Side-chain recognition in a minibinder designed against thymidine kinase

The target is thymidine kinase from Planctomycetota, possibly a single domain of it.

Target sequence: MSGGAATPLSTGQNGRIEVIQGCMFSGKTEELIARLRDARAAGRRVVACKHSIDDRYDPDHLITHTRERFDAIRAASAEAIERGAADAEVLGIDEGHFFGLPLVAVARRLAAGGRRVIVVGLEHDAWGRPFDPMPQLAELALHVVSKRCPCTVCGAAAMFTQRMVPVTDRCMVGGVGDYEPRCRAHFEPLPPPP

Starting binder sequence: MSEELKKKLPEQVDLKGYRIYVFSFQGKYYISARKGRKFFMIEITEEEYKELAKAVKSNDPELLAKLYSFVKSLDDAKAYYGN

This is the structural model for those sequences.
């Protein structure tokens, strides 16, 4: 038996999906953390999730360039996010592009249940193609924020993530130096995988 | 190189194995550096931008040494930005 009062989901809260998208280095995770901290400060129950495939620095936190941290659960699938959501009123999902199209149905169900679902992900993959499920989530979102940063070649708005070394899948997991932000004019898409 | 293209190039310098860039972009300021396969980019303050951009434009060894120290400290701290 739980020793404390259970915190019920807010029954008057309108569920929704919000999307934060952009290339690597655009500040997507920092924007997510800011929203999650604001919700927690307003008294909401908050859970953050990240994909387990990219946990090289701190598997249990979202981390920014300023070393800001926010507790996060790891999930290897969209279904694991739904299981881990518990009684969260606000759910932040980083690296949404790693979860694939199943995330669309999960986000829809969570929002239909009254939850605020914030999904962060890459707009484009290393071939310059839209990175599913981000376009599908953007179509369902109450609002979409597209973060930009300067292109490393010319300083114009970057929206592509330039892979600097060969890649064999759409995973786009990489370390320091594997990627740079590029505008359309200076983005050189990788050839399709064989 | 055309005048328009020159206006759009970021301020850059090669310094002790780093290729260092300093940008202003949509009211924000950034520094990035590449050394071999290493690359990072972070937002900096306007005050930092003014000092670092001056160092990038100069041949002054003292300003370049300060620029190097700043970049090296970021590299050592793994001050990365975005996923």
């Amino acid at each position: 038996m739980s020793g404390g009062a259970a915190t019920p989901l807010s029954t008057g809260q309108n569920g929704r999906i919000e999307v934060i998208q952009g290339c690597m280095f655009s500040g997507k995770t920092e924007e997510l953390i800011a929203r999650l901290r604001d919700a927690r400060a307003a008294g909401r129950r908050v859970v953050a999730c990240k994909h387990s495939i990219d946990d090289r620095y701190d598997p249990d936190h979202l981390i920014t360039h300023t070393r800001e941290r926010f507790d996060a659960i790891r999930a290897a699938s969209a279904e694991a996010i739904e299981r881990g959501a518990a009684d969260a009123e606000v759910l932040g999902i980083d690296e949404g592009h790693f979860f694939g199209l199943p995330l669309v149905a999960v986000a829809r169900r969570l929002a239909a249940g009254g939850r605020r679902v914030i999904v962060v992900g890459l707009e484009h993959d290393a071939w310059g193609r839209p990175f599913d499920p981000m376009p599908q989530l953007a179509e369902l979102a109450l609002h979409v924020v597209s973060k930009r940063c300067p292109c490393t070649v010319c300083g114009a708005a970057a929206m592509f993530t330039q892979r600097m070394v060969p890649v064999t899948d759409r995973c786009m997991v990489g370390g320091v130096g594997d990627y740079e932000p590029r505008c359309r004019a200076h983005f050189e898409p990788l050839p399709p995988p064989p | 190189m055309s005048e328009e293209l020159k206006k759009k190039l970021p301020e850059q310098v090669d310094l002790k194995g780093y290729r260092i860039y300093v940008f202003s972009f949509q009211g924000k300021y950034y520094i990035s550096a590449r050394k071999g396969r290493k690359f990072f980019m972070i937002e900096i303050t306007e005050e930092e931008y003014k000092e670092l951009a001056k160092a990038v434009k100069s041949n002054d060894p003292e300003l370049l040494a300060k620029l190097y120290s700043f970049v090296k400290s970021l590299d050592d701290a793994k001050a990365y930005y975005g996923n």

All structures and outcomes here are computed, so statements about binding describe the quality of a predicted interface and have not been checked by experiment.

Variant 1. The mutation is F to M at position 25, on the binder's second strand, and predicted affinity falls relative to the starting design, which serves as the reference. The phenylalanine rests against a target loop at R148, C149, P150, A156 and A157. With methionine, the binder can no longer be placed reliably. Methionine is also hydrophobic, but its flexible chain is probably a poor substitute for a broad, rigid ring.

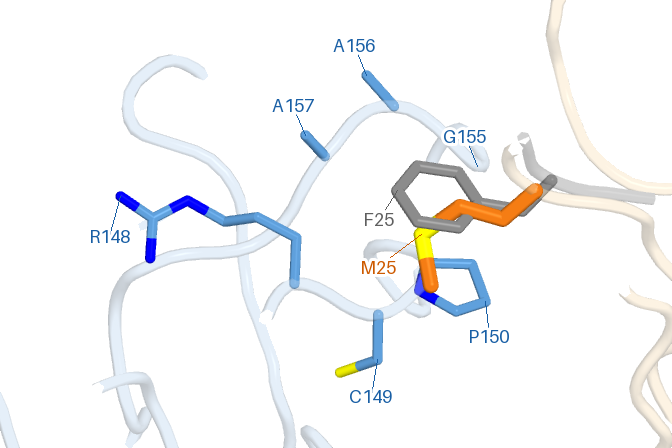
F to M at binder position 25, overlaid on the reference pose, with the old side chain gray, the new one orange and target residues, including R148, P150 and A157, blue. In every panel, a dashed line is a polar contact in that particular model; only those that persist from model to model count as bonds in the text.

Variant 2. With K to I at position 8, computed binding goes down. The lysine lies in a binder loop and only grazes target C154, yet the isoleucine variant has no dependable pose. So faint a contact does not explain the loss, although a β-branched residue may alter the loop's shape. K8 stays.

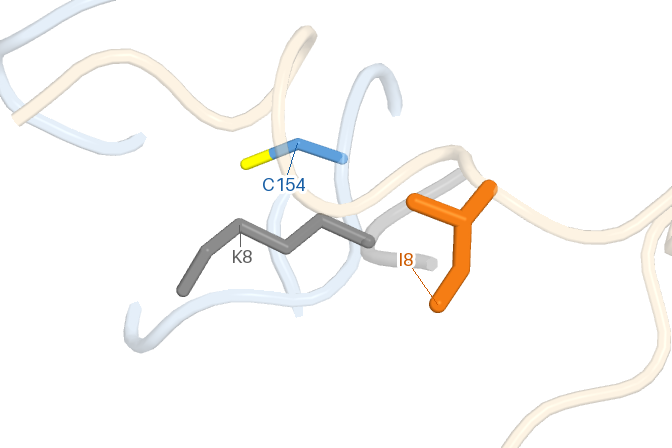
K to I at binder position 8, overlaid on the reference pose beside target C154.

Variant 3. Changing F to Y at position 39, on the fourth strand, gives a design predicted to bind more weakly. Binder F39 sits among target F25, T152, E180 and P181, and the binding geometry becomes uncertain once the ring carries a hydroxyl. The site may lack either room or a hydrogen-bond partner for that group. The reference is unchanged.

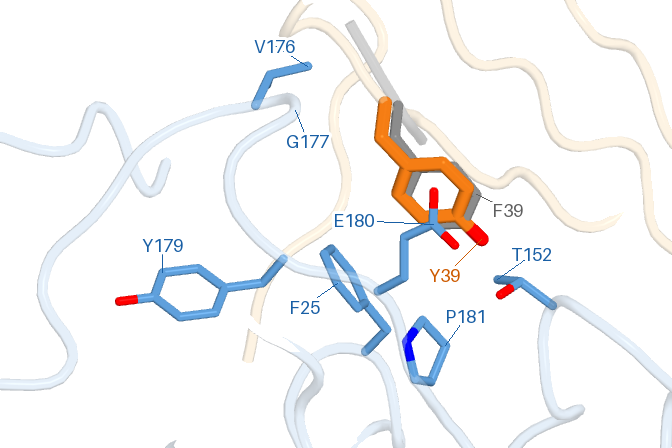
F to Y at binder position 39, with target residues including F25, T152, E180 and P181.

Variant 4. The mutation is F to V at position 25. Predicted affinity falls, and the ring's packing against target R148 to P150, A156 and A157 gives way to a poorly defined complex. Valine suits a strand but is probably too short to cover this surface. The phenylalanine is retained.

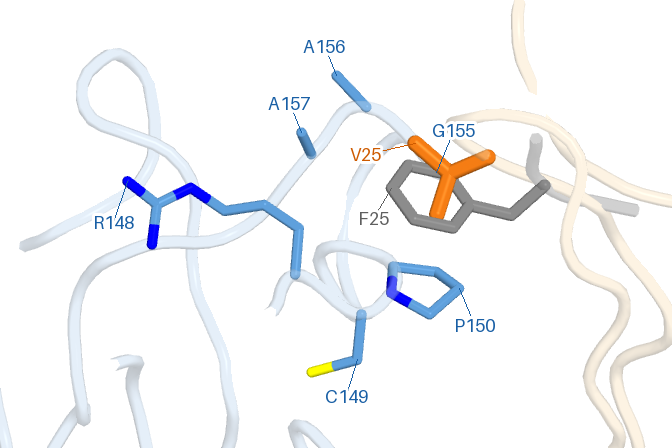
F to V at binder position 25, with target R148 to P150 and G155 to A157.

Variant 5. On mutation of N to R at position 83, the binder's C terminus, computed binding goes down. The asparagine makes only glancing contact with target M24, F25, K28, T29, D94 and E95. Arginine might be expected to pair with the acidic residues there, but the variant yields no trustworthy pose. The contacts leave the cause open, and N83 remains.

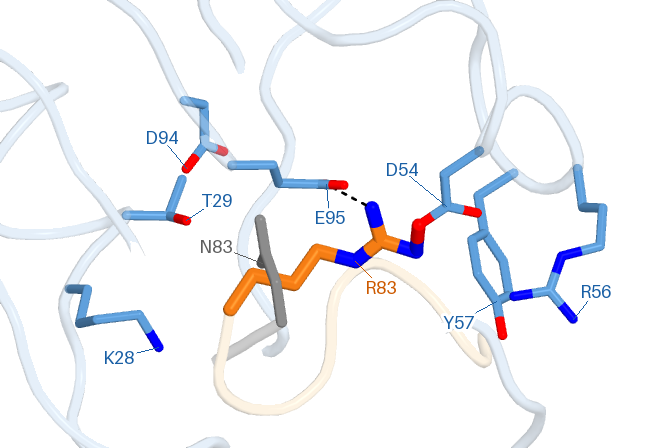
N to R at binder position 83, with target residues including K28, T29, D94 and E95.

Variant 6. The mutation is F to Y at position 23, on the second strand, and predicted affinity rises sharply. Phenylalanine lies against target P150, T152 and G155, whereas tyrosine keeps P150 and T152. Elsewhere, binder E43 comes near the similarly charged target E30. These changes do not account for so large a gain. The hydroxyl may suit a partly polar edge of the site, though no new hydrogen bond appears. This variant becomes the reference.

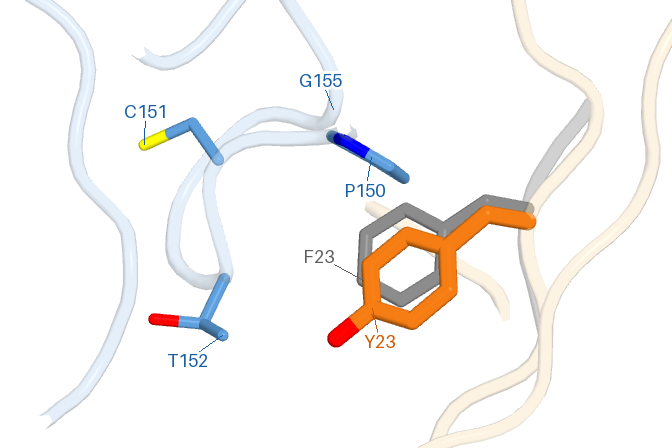
F to Y at binder position 23, with target P150, C151, T152 and G155.

Variant 7. With I to K at position 42, on the fourth strand, the design is predicted to bind more weakly than the new reference. Isoleucine leans on target H65, while lysine finds no lasting partner on the target. The cost may come from lost nonpolar packing or from giving up a good strand-forming residue. I42 is kept.

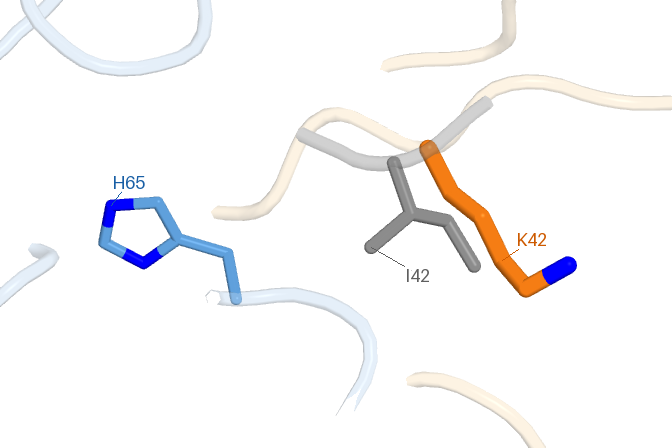
I to K at binder position 42, with target H65.

Variant 8. The mutation is R to E at position 34, on the third strand. Computed binding goes down steeply. The arginine lies along target E180, forms a salt bridge with it and donates a hydrogen bond to the backbone of target G177. Glutamate can make neither polar interaction and would bring a negative charge toward E180, which probably explains why no reliable pose remains. The arginine stays.

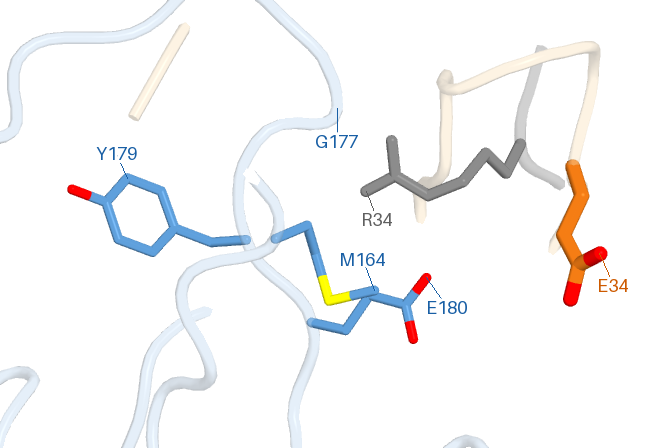
R to E at binder position 34, with target M164, G177, Y179 and E180.

Variant 9. Mutating Y to K at position 81, in the second helix, leaves predicted affinity about level. The tyrosine only brushes target Y57, H65 and V176, and the lysine sits near target R69, another positive charge. Meanwhile binder K78 settles against target H65, and binder E43 is no longer close to target E30. Small gains and losses may cancel, and the reference stands.

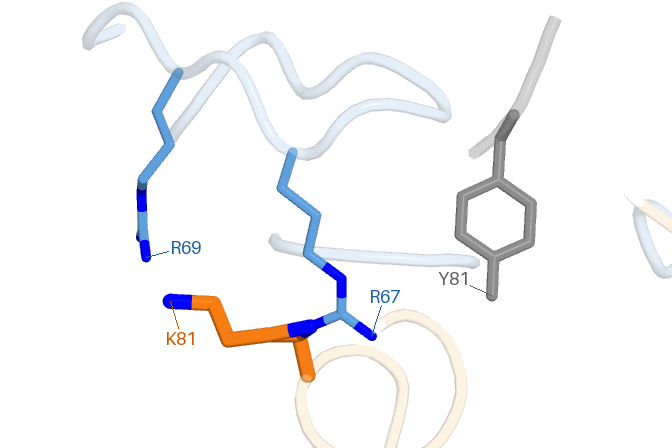
Y to K at binder position 81, with target R67 and R69 and the reference binder overlaid on the variant's pose.

Variant 10. With E to K at position 43, on the fourth strand, computed binding is essentially unchanged. The reversal replaces a like-charge approach to target E30 with a salt bridge. That looks favorable, but an ion pair open to water often contributes little, because both charges are already well solvated. This may be the case here, and the mutation is not carried forward.

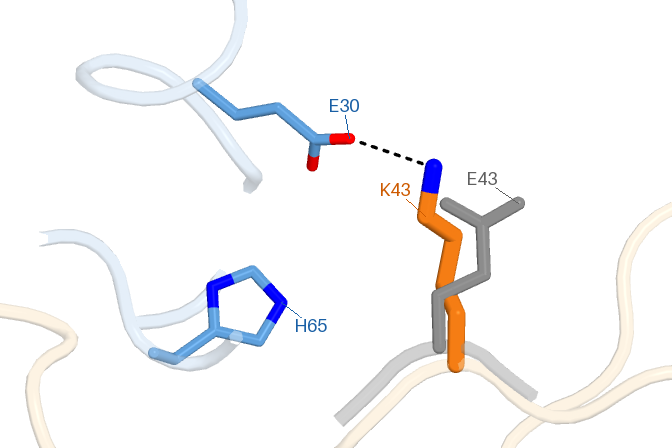
E to K at binder position 43, with target E30 and H65.

Variant 11. The mutation is F to I at position 25, and predicted affinity falls sharply. The ring spans target R148, C149, P150 and A157, whereas isoleucine reaches only A156 and A157. The binder shifts: its Y23 meets target G155, and its Y30 contacts target C149 and hydrogen-bonds to the R148 backbone, while its R34 stops packing against target E180. The new contacts apparently cannot replace the fit of the ring, and the reference holds.

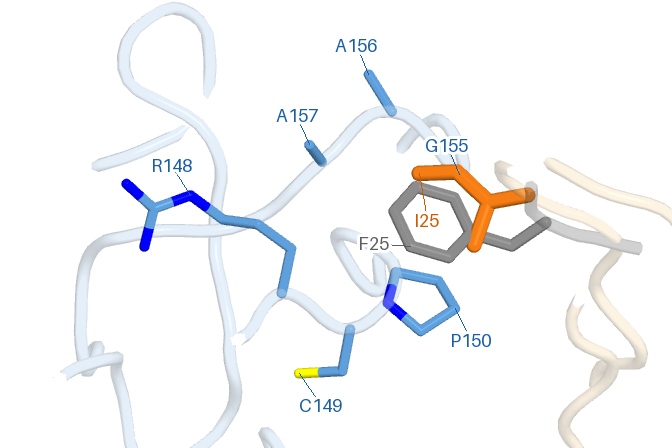
F to I at binder position 25, with target R148 to P150 and G155 to A157.

Variant 12. After G to Q at position 82, in the second helix, the design is predicted to bind about as tightly as before. Glycine has no persistent target contact, while glutamine reaches target Y57, and binder E43 no longer approaches target E30. The added contact seems too peripheral to matter, so G82 remains.

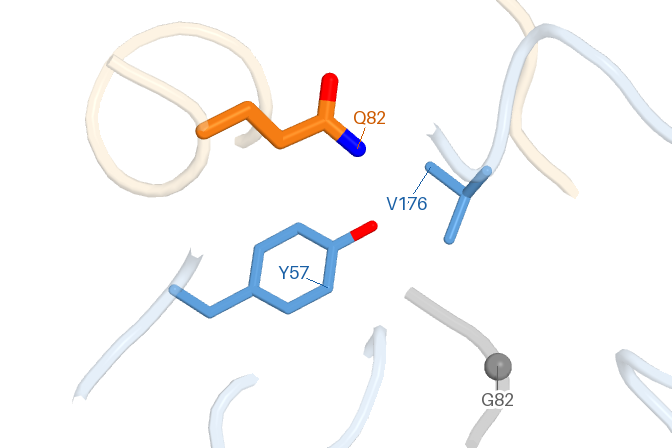
G to Q at binder position 82, with target Y57 and V176 and the reference binder overlaid on the variant's pose.

Variant 13. The mutation is K to G at position 7, in a binder loop. Computed binding goes up. Lysine has no stable contact with the target, whereas glycine lightly touches target C154, G155 and A156. Its small size and backbone freedom may let the two loops fit more closely. The approach of binder E43 to target E30 also disappears, but that happens without benefit in variants 9 and 12. This design, carrying G7 and Y23, becomes the reference.

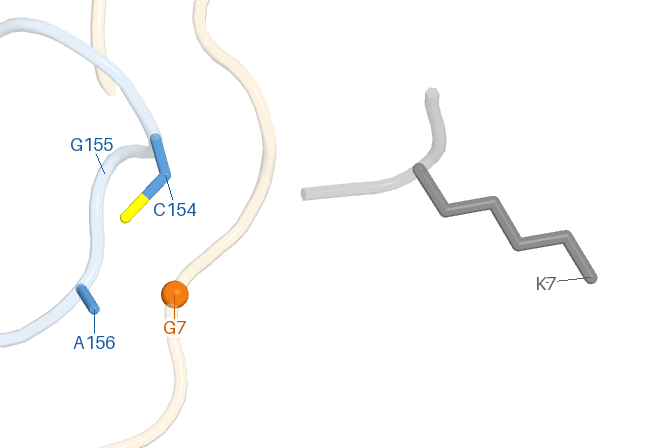
K to G at binder position 7, with target C154, G155 and A156 and the earlier binder overlaid on the variant's pose.

Variant 14. With F to D at position 25, the design is predicted to bind far more weakly. The ring's contacts with target R148, C149, P150 and A157 give way to an unresolved pose. Aspartate is short and costly to remove from water, and any attraction to target R148 appears insufficient to offset the lost packing. F25 stays in the binder.

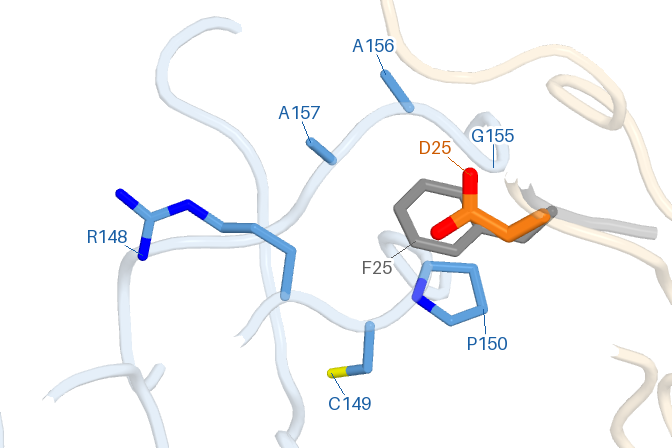
F to D at binder position 25, overlaid on the reference pose, with target R148 to P150 and G155 to A157.

Variant 15. For K to T at position 78, in the second helix, predicted affinity holds roughly steady. The lysine has no consistent target partner, and threonine merely skims target H65 and R67. Neither side chain seems to contribute much to the interface, and the reference is unchanged.

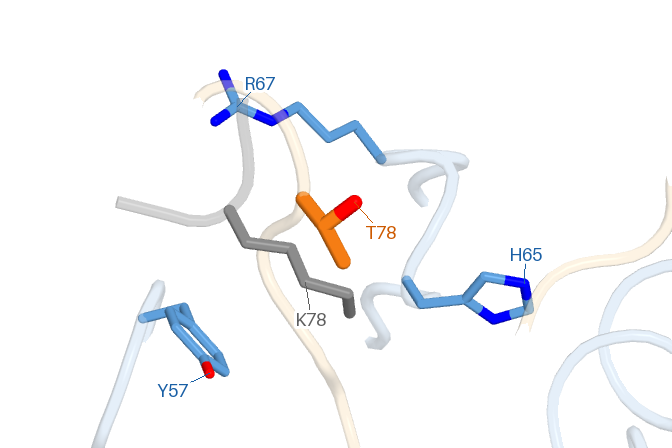
K to T at binder position 78, with target Y57, H65 and R67.

Variant 16. The mutation is Y to R at position 21, on the second strand, and the design is predicted to bind more tightly. Tyrosine scarcely reaches target T152, while arginine lies against it and hydrogen-bonds to its backbone. A long, flexible chain ending in hydrogen-bond donors probably suits this loop better than the ring does. The mutation is kept.

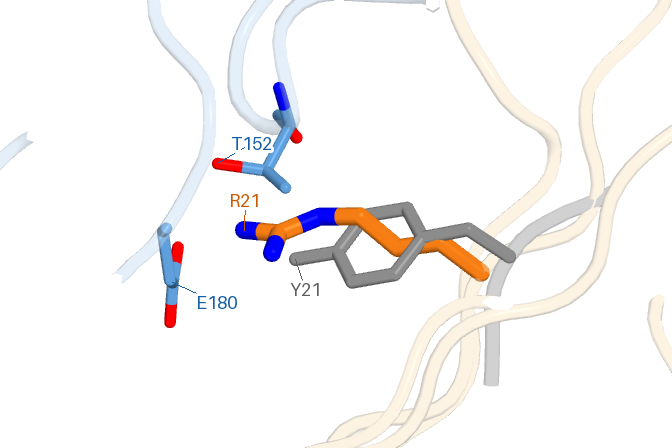
Y to R at binder position 21, with target T152 and E180.

The best design overall is variant 16, which combines K to G at position 7, Y to R at position 21 and F to Y at position 23. Its predicted affinity is far above that of the starting design, and its interface is modelled with confidence.

Final binder sequence: MSEELKGKLPEQVDLKGYRIRVYSFQGKYYISARKGRKFFMIEITEEEYKELAKAVKSNDPELLAKLYSFVKSLDDAKAYYGN

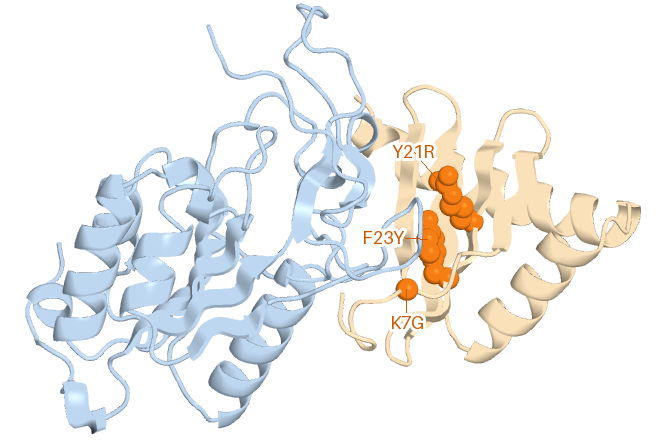
The whole final complex, with the target pale blue, the binder pale orange and the side chains that differ from the start shown as orange spheres.

The predictions favor a binder that lays a largely aromatic strand surface over the target loop from R148 to A157 and the patch around target F25 and P181. At binder position 25, phenylalanine outperforms methionine, valine, isoleucine and aspartate. Tyrosine is strongly preferred to phenylalanine at position 23, while the preference is reversed at position 39, so the value of a hydroxyl depends on its site. Binder Y30 and M41 complete the packing around target P150, although neither is varied here.

Around this core, the predictions favor arginines that reach the target backbone. In the final model, binder R21 hydrogen-bonds to target T152, and binder R34 does so to target G177 and Y179 while pairing with E180. Glycine is preferred to lysine at binder position 7. In the same loop, L9 and P10 rest on target C154 and L5 makes a backbone hydrogen bond with target A157.

The changes to avoid are those that lower computed binding: losing the ring at binder position 25, adding a hydroxyl at 39, reversing the charge at 34, and introducing lysine at 42, isoleucine at 8 or arginine at 83. The mutations tried at positions 43, 78, 81 and 82 make little predicted difference, even when they add a contact or a salt bridge.